The target is an MxaD family protein from Pseudomonadota.

Target sequence: MATVRKQFRSARLADEVWALLRRFEAVHEMAPGFVTATKMEPSGARMVMFANGTEVREWLVSSDDAERRLVYAILDHPRIQHYSATAQVLEDGDGCRFVWTVDFLPDAMAGTQTASMEAGLAAMAKVLG

Starting binder sequence: QPEAARILAAQIRTIRRLRARHERERPGSDDPARNQRADDLTEEAENYAGNGQFGVEQGNDDLAARLIVSIQETIERMRALL

Structure prediction before any mutation:
């Protein structure tokens, strides 16, 4: 089974967190230190550079202000058959909850995907929690 | 955790040494699936180590400790491939 879901609670308002998340070109501001740089390509994809030395090209699939929901995908990667990621901000009492769900193939990616998402979530929580 | 950083570094040296041994004993194109498996395991361990080192730098002892275990499991899978 090839789904990993992680979340954290933030004392910030949902609109505040969404305002940062929705800026597709600025994902390095969501997870500083974990994402070291973001570069937009003419195609509209973002090239995301990570502290662990990896680089990933991500394509915007959907951005929905009403649902505070962002969907992105990795395409054209030789070892990834499928990769769809949803990041969503939900109201939660006087704050919000950031929910990050990734569906992928092959299933063998689960270990490294989980490790990367855990590291990324910890970095996001330091800024937004 | 200087100890965690030391262990991560040693584990990376180990997986790279095992990858090099695999290449010497089973040259490039002789078994493409096996070679791909060796490359995949090496990339997996390198990903864990990069995130583990990030965890050390951020003071995240739990993340670093879990990834040390994950790398060790990946090393054992690489040994079994040989």
């Amino acid at each position: 089974m090839a789904t990993v879901r992680k979340q954290f609670r933030s004392a910030r308002l949902a609109d505040e967190v969404w305002a940062l998340l929705r800026r597709f070109e600025a994902v390095h501001e969501m997870a500083p230190g974990f994402v070291t740089a973001t570069k937009m390509e003419p195609s509209g994809a973002r090239m995301v550079m990570f502290a662990n030395g990896t680089e990933v090209r991500e394509w915007l699939v959907s951005s929905d202000d009403a649902e505070r929901r962002l969907v992105y995908a990795i395409l054209d990667h030789p070892r990834i058959q499928h990769y769809s990621a949803t990041a969503q901000v939900l109201e939660d009492g006087d704050g919000c909850r950031f929910v990050w769900t990734v569906d992928f193939l092959p299933d063998a990616m689960a270990g490294t995907q989980t490790a990367s998402m855990e590291a990324g979530l910890a970095a996001m929580a330091k800024v937004l929690g | 955790q200087p100890e965690a950083a030391r262990i991560l570094a040693a584990q990376i040296r180990t997986i790279r040494r095992l990858r090099a041994r695999h290449e010497r004993e089973r040259p490039g194109s002789d078994d493409p699936a096996r070679n791909q498996r060796a490359d995949d395991l090496t990339e997996e361990a390198e990903n864990y180590a990069g995130n583990g080192q990030f965890g050390v730098e951020q003071g995240n002892d739990d993340l670093a400790a879990r990834l040390i275990v994950s790398i060790q499991e990946t090393i054992e899978r690489m040994r079994a491939l040989l």

All structures and binding changes here come from a prediction model and its scoring of the interface, not from experiments.

## Candidate 1

E44L, G50H, F54I and R66L give a large predicted loss against the starting binder, the first reference. The model cannot place the variant reliably. In the reference, binder Glu44 and Phe54 on helix 2 rest against target Thr112 and a patch formed by Gly33, Phe34, Ala119 and Ala123, respectively. Binder Gly50 grazes target Asn52, and Arg66 on helix 3 pairs with target Glu118. Any of the four changes could be responsible.

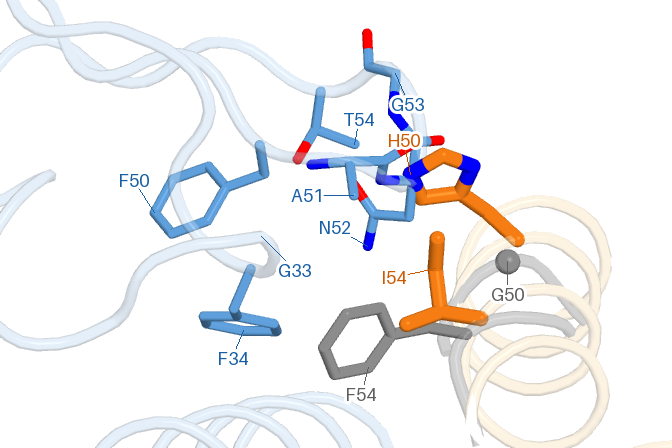
F54I and G50H on the reference pose near target Gly33, Phe34 and Asn52, with old side chains gray, new ones orange and target residues blue. Each close-up shows one of several predicted models, with close polar atoms joined by dashes; the discussion ignores those that don't recur across predictions.

## Candidate 2

With E44K alone, predicted affinity is far lower. Binder Glu44 lies against target Thr112, whereas the lysine variant has no dependable pose. Repulsion from nearby target Arg79 is a plausible cause.

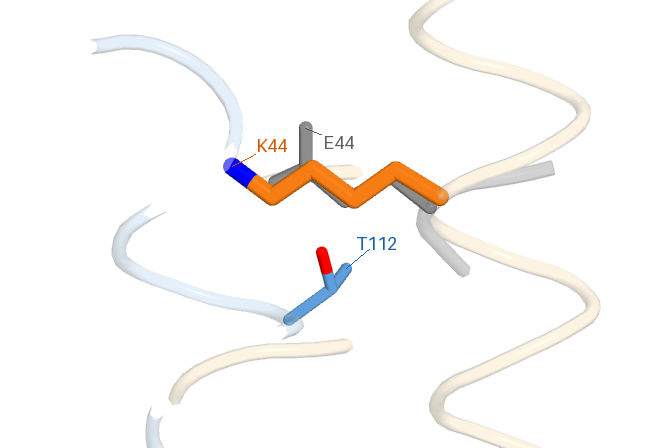
E44K on the reference pose beside target Thr112.

## Candidate 3

E43D, N51H, F54I and L63Y make a candidate far inferior by the score. Its placement is uncertain. The substitutions put at risk binder Glu43's salt bridge to target Arg79, Asn51's hydrogen bonds to target Asn52 and Ser116, and the packing of Phe54 and Leu63 around target Ala119.

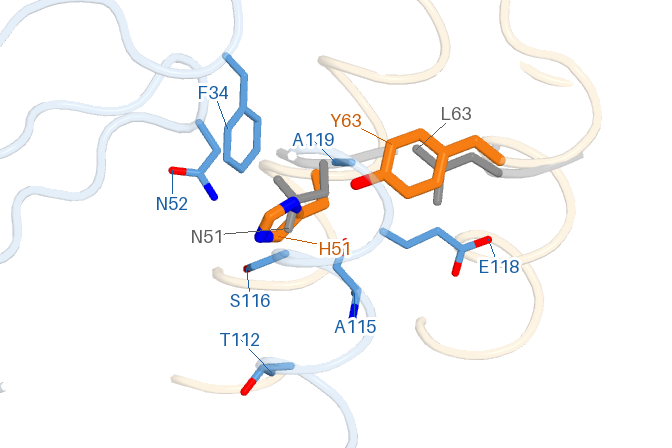
N51H and L63Y on the reference pose near target Asn52, Ser116 and Glu118.

## Candidate 4

R21Q and N47V bring a predicted gain, and both enter the reference. Binder position 21, on helix 1, has no lasting target contact before or after. Val47 on helix 2 meets target Thr112 as asparagine did, while binder Leu67 loses contact with target Ala115. Valine may better suit the threonine's methyl group, although its effect is not isolated.

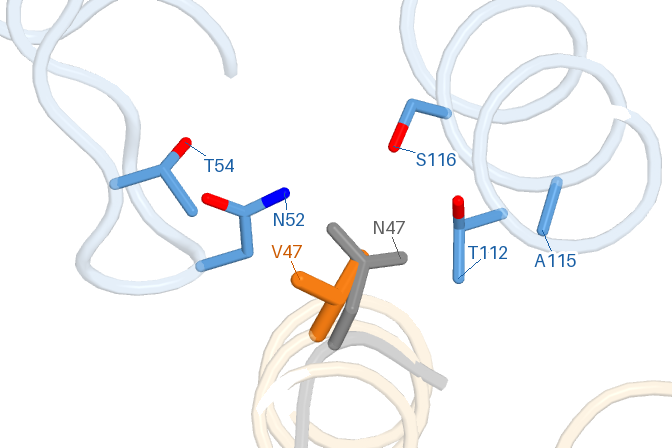
N47V near target Thr54 and Thr112.

## Candidate 5

Predicted affinity is much lower with V47Y and G50N. No clear binding mode emerges. Both enlarge helix 2 residues, so crowding at target Thr112 or Asn52 is possible.

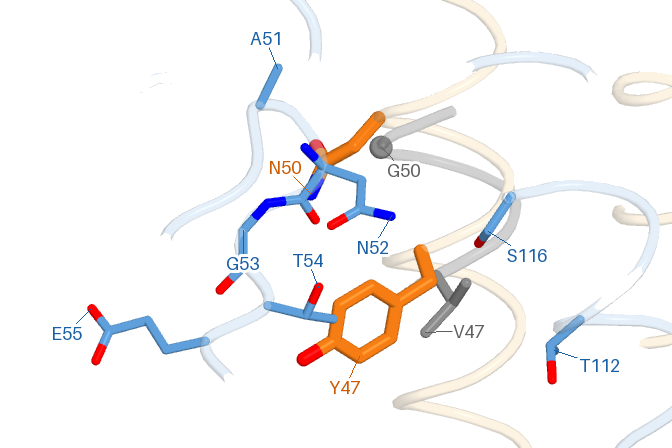
V47Y and G50N on the reference pose near target Asn52, Thr54 and Thr112.

## Candidate 6

N51Q and Q58D cause a large predicted loss. The pose is unreliable. The longer amide at binder position 51 may miss target Asn52 and Ser116. Despite its favorable charge, aspartate may be too short to replace binder Gln58's hydrogen bond to target Lys126.

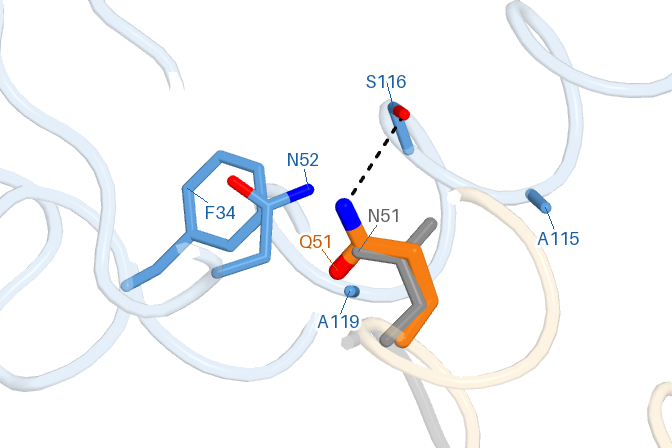
N51Q near target Asn52 and Ser116.

## Candidate 7

The pair E44K and Y48N is far inferior by the score. It has no convincing pose. Asparagine removes the binder ring that covers target Gly111, Thr112 and Ala115, but E44K is already damaging alone, so the ring's contribution remains unclear.

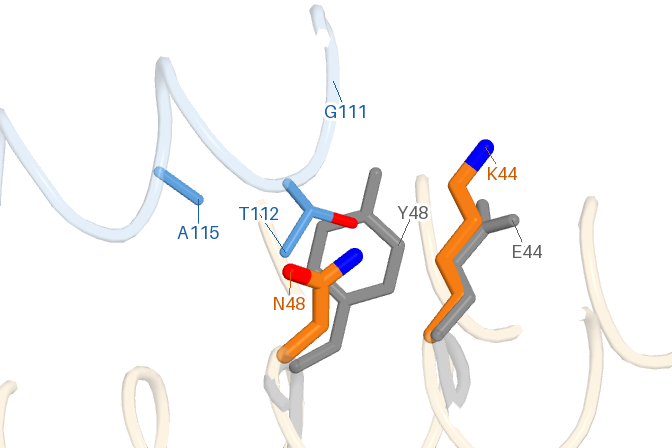
Y48N and E44K beside target Gly111, Thr112 and Ala115.

## Candidate 8

E44D gives higher predicted affinity and is carried forward. Binder Asp44 keeps the contact with target Thr112 and adds a salt bridge to target Arg79, while binder Tyr48 gains a hydrogen bond to the Thr112 backbone. Since the charge is unchanged, the shorter side chain probably positions its carboxylate better. This pairing also fits the predicted loss with lysine.

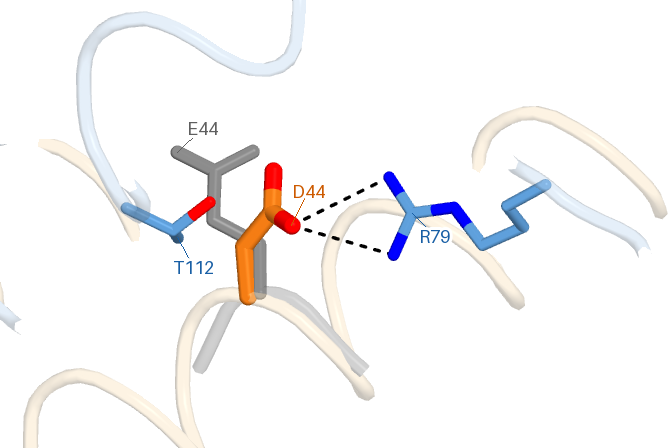
E44D with target Arg79 and Thr112.

## Candidate 9

A large predicted loss follows D44Y, V47S, L63K and R66K. The model finds no secure placement. Binder helix 2 gives up an acid facing target Arg79 and nonpolar surface facing Thr112. On helix 3, lysines replace the partners of target Ala119 and Glu118. These effects cannot be separated.

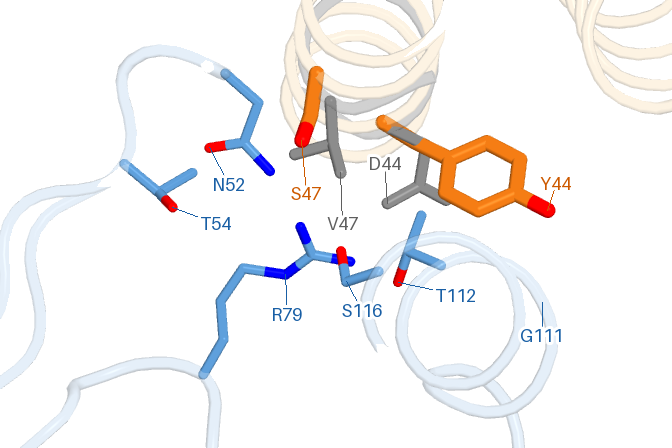
D44Y and V47S on the reference pose near target Arg79 and Thr112.

## Candidate 10

D40E, Y48Q, G50K and F54H leave predicted affinity far lower. The bound arrangement is uncertain. Two aromatic binder residues become more polar, which may weaken packing at target Ala115 and Phe34. The candidate also lengthens binder Asp40, a salt bridge partner of target Arg79, and adds bulk near target Asn52.

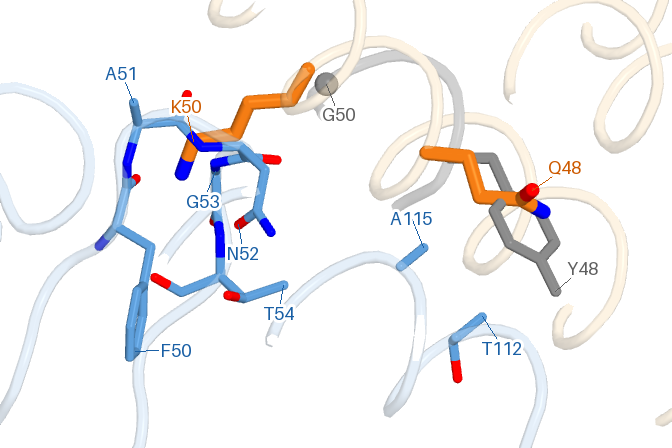
Y48Q and G50K on the reference pose near target Asn52, Thr112 and Ala115.

## Candidate 11

By the score, the combination of V47T, Y48L, N51L and F54K is far inferior. No trustworthy pose results. Leucine side chains cannot make the hydrogen bonds of binder Tyr48 and Asn51, and lysine would bring charge to the nonpolar patch at target Phe34 and Ala119.

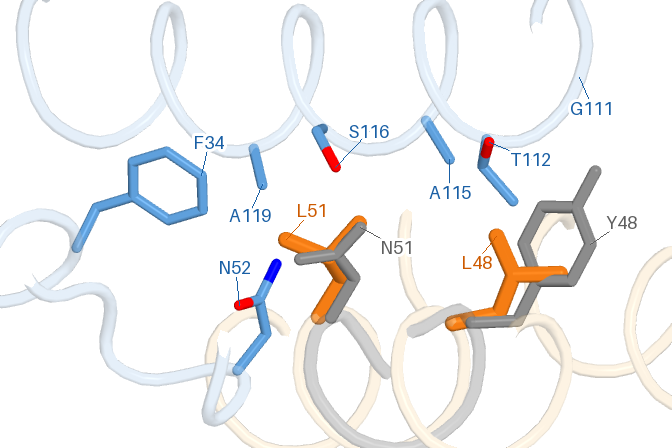
Y48L and N51L on the reference pose near target Asn52, Thr112 and Ser116.

## Candidate 12

With G28L, D40N, E43D and V47I, predicted affinity is essentially unchanged, and the reference stands. Binder positions 40 and 43 lose their salt bridges to target Arg79, while Ile47 reaches target Thr54 as well as Thr112. Binder Leu28 on helix 1 makes no stable contact. Added packing may offset the lost bridges, or those bridges may matter little while Asp44 remains.

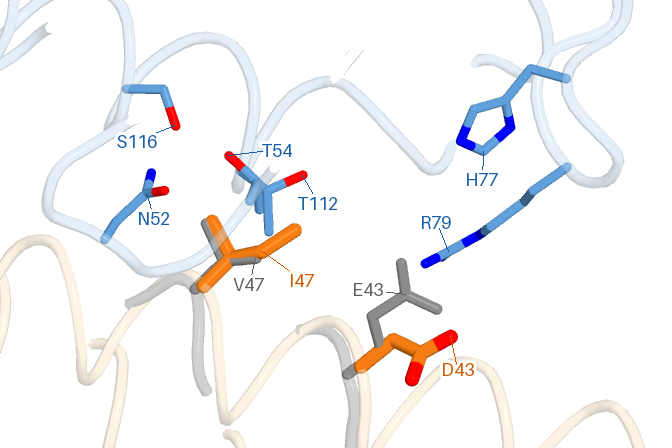
V47I and E43D near target Thr54, Arg79 and Thr112.

## Candidate 13

Y48H and Q58V produce a large predicted loss. The model settles on no pose. Histidine offers a smaller ring to target Gly111, Thr112 and Ala115 and may not reach the Thr112 backbone. Valine's side chain cannot hydrogen bond to target Lys126.

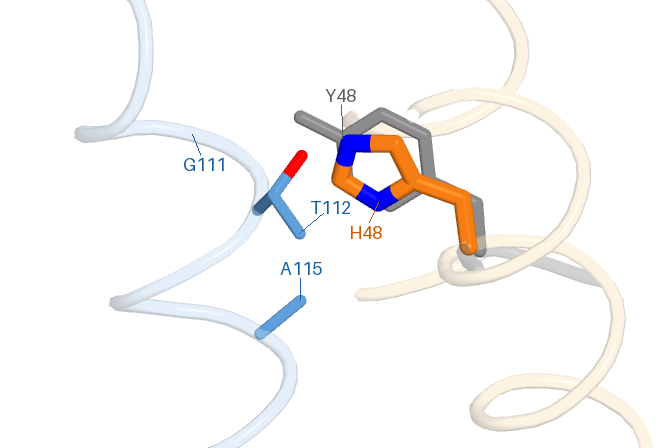
Y48H beside target Gly111, Thr112 and Ala115.

## Candidate 14

Predicted affinity is far lower for E43Q with D44F. Placement is again doubtful. Two binder acids that pair with target Arg79 disappear together, and the phenyl ring may crowd target Thr112.

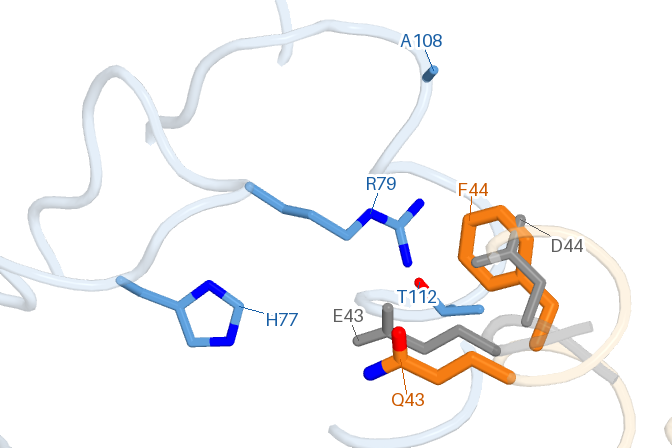
D44F and E43Q on the reference pose near target Arg79 and Thr112.

## Candidate 15

Y48N with N51F is far inferior by the score. The complex is poorly defined. Likely costs are the loss of binder Tyr48's packing around target Thr112 and of Asn51's hydrogen bonds to target Asn52 and Ser116.

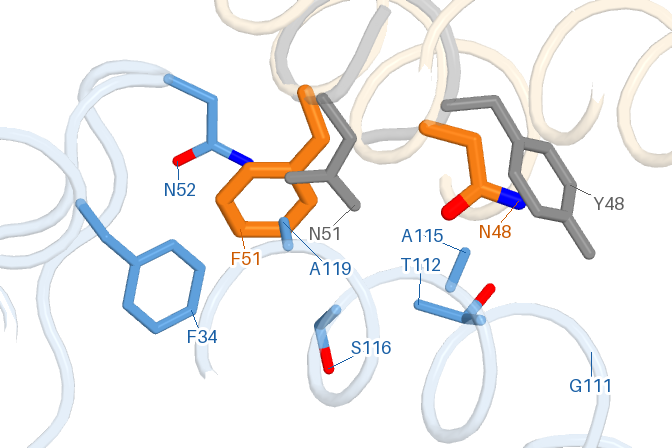
N51F and Y48N near target Asn52, Thr112 and Ser116.

## Candidate 16

G55H and R77Q yield a predicted gain and join the reference. Binder His55 on helix 2 leans on target Ala119, where glycine makes no stable contact, and binder Leu63 loses its contact with that alanine. Binder position 77 on helix 3 has no steady target partner either way, making histidine the likelier, though unproven, contributor.

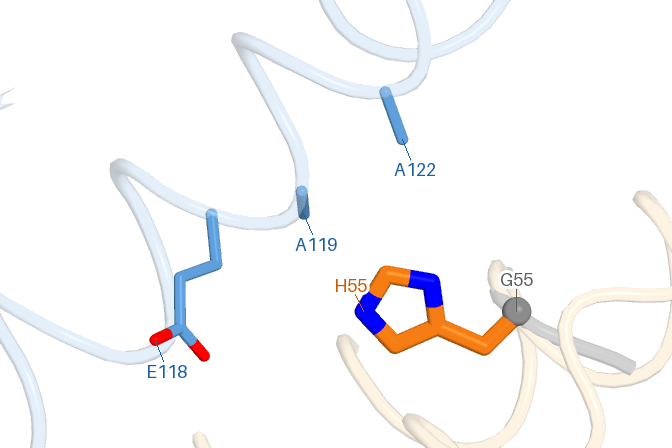
G55H near target Glu118, Ala119 and Ala122.

## Candidate 17

E43Q, N51F, F54Y and H55N result in lower predicted affinity. Binder Gln43 holds target Arg79 by a hydrogen bond instead of a salt bridge, and Phe51 trades its hydrogen bonds for packing against target Phe34, Asn52, Ala115 and Ser116. Binder Tyr54 adds target Ala51, but Asn55 only brushes target Ala119.

Elsewhere, binder Leu63 gains contact with target Glu118, while Asp40's packing against target Arg79 and Gln58's hydrogen bond to target Lys126 disappear. The extra packing apparently does not repay these losses.

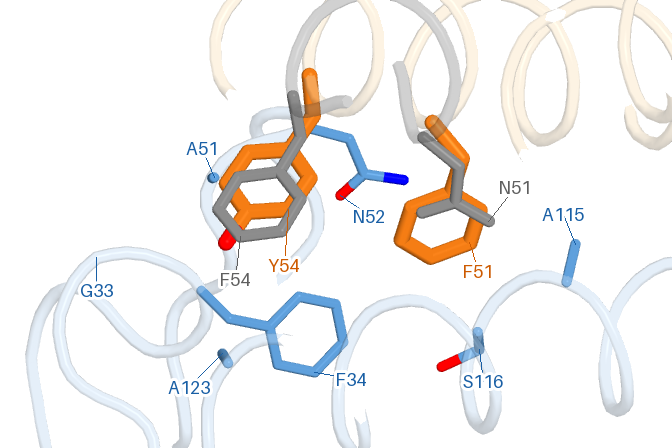
N51F and F54Y near target Phe34, Ala51, Asn52 and Ser116.

## Candidate 18

The candidate with E46F, V47I, L63Y and I71T is superior by the score and becomes the reference. Binder Ile47 spans target Thr54 and Thr112, and Tyr63 on helix 3 lies against target Glu118, which leucine only skims. Binder position 46 still just grazes target Asn52, and position 71 has no stable contact. The larger side chains at 47 and 63 plausibly fill out the interface, but neither is tested alone.

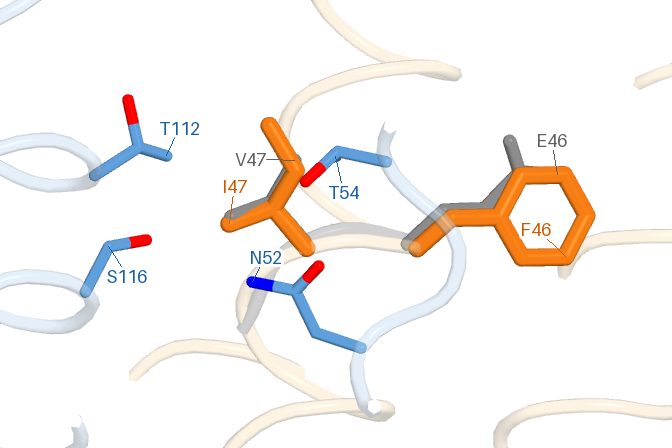
V47I and E46F near target Asn52, Thr54 and Thr112.

## Best design and target preferences

Candidate 18 is the best overall, with far higher predicted affinity than the start and a confidently modelled interface. It carries R21Q, E44D, E46F, N47I, G55H, L63Y, I71T and R77Q.

Final sequence: QPEAARILAAQIRTIRRLRAQHERERPGSDDPARNQRADDLTEDAFIYAGNGQFHVEQGNDDYAARLIVSTQETIEQMRALL

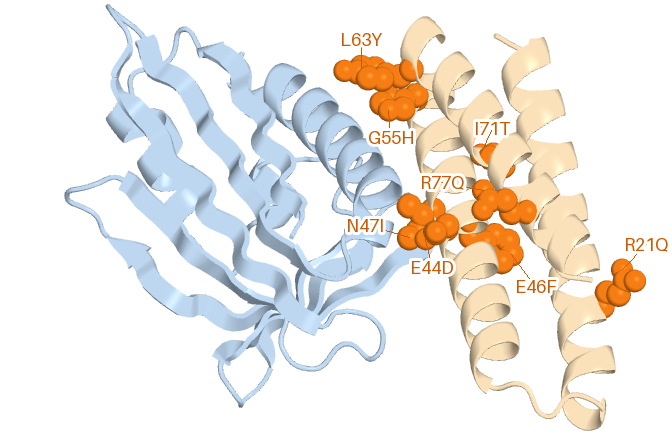
The final complex, with the target pale blue, the binder pale orange and side chains that differ from the start as orange spheres.

The predictions favor an interface carried by binder helix 2. Acids at positions 40, 43 and 44 face target Arg79, and Asp44 has the most direct support. A branched nonpolar residue at 47, valine or isoleucine, suits target Thr112. The best designs keep aromatic Tyr48 against target Gly111, Thr112 and Ala115, and Phe54 against target Gly33, Phe34 and Ala119. They also keep the amides Asn51, for target Asn52 and Ser116, and Gln58, for target Lys126. Rings at binder positions 55 and 63 accompany predicted gains and cover target Ala119 and Glu118.

The clearest thing to avoid is lysine at binder position 44. On evidence from combined substitutions only, the predictions also disfavor large hydrophobic residues at 44, tyrosine or small hydroxyl residues at 47, added bulk at Gly50, and replacement of Tyr48, Asn51, Phe54 or Gln58.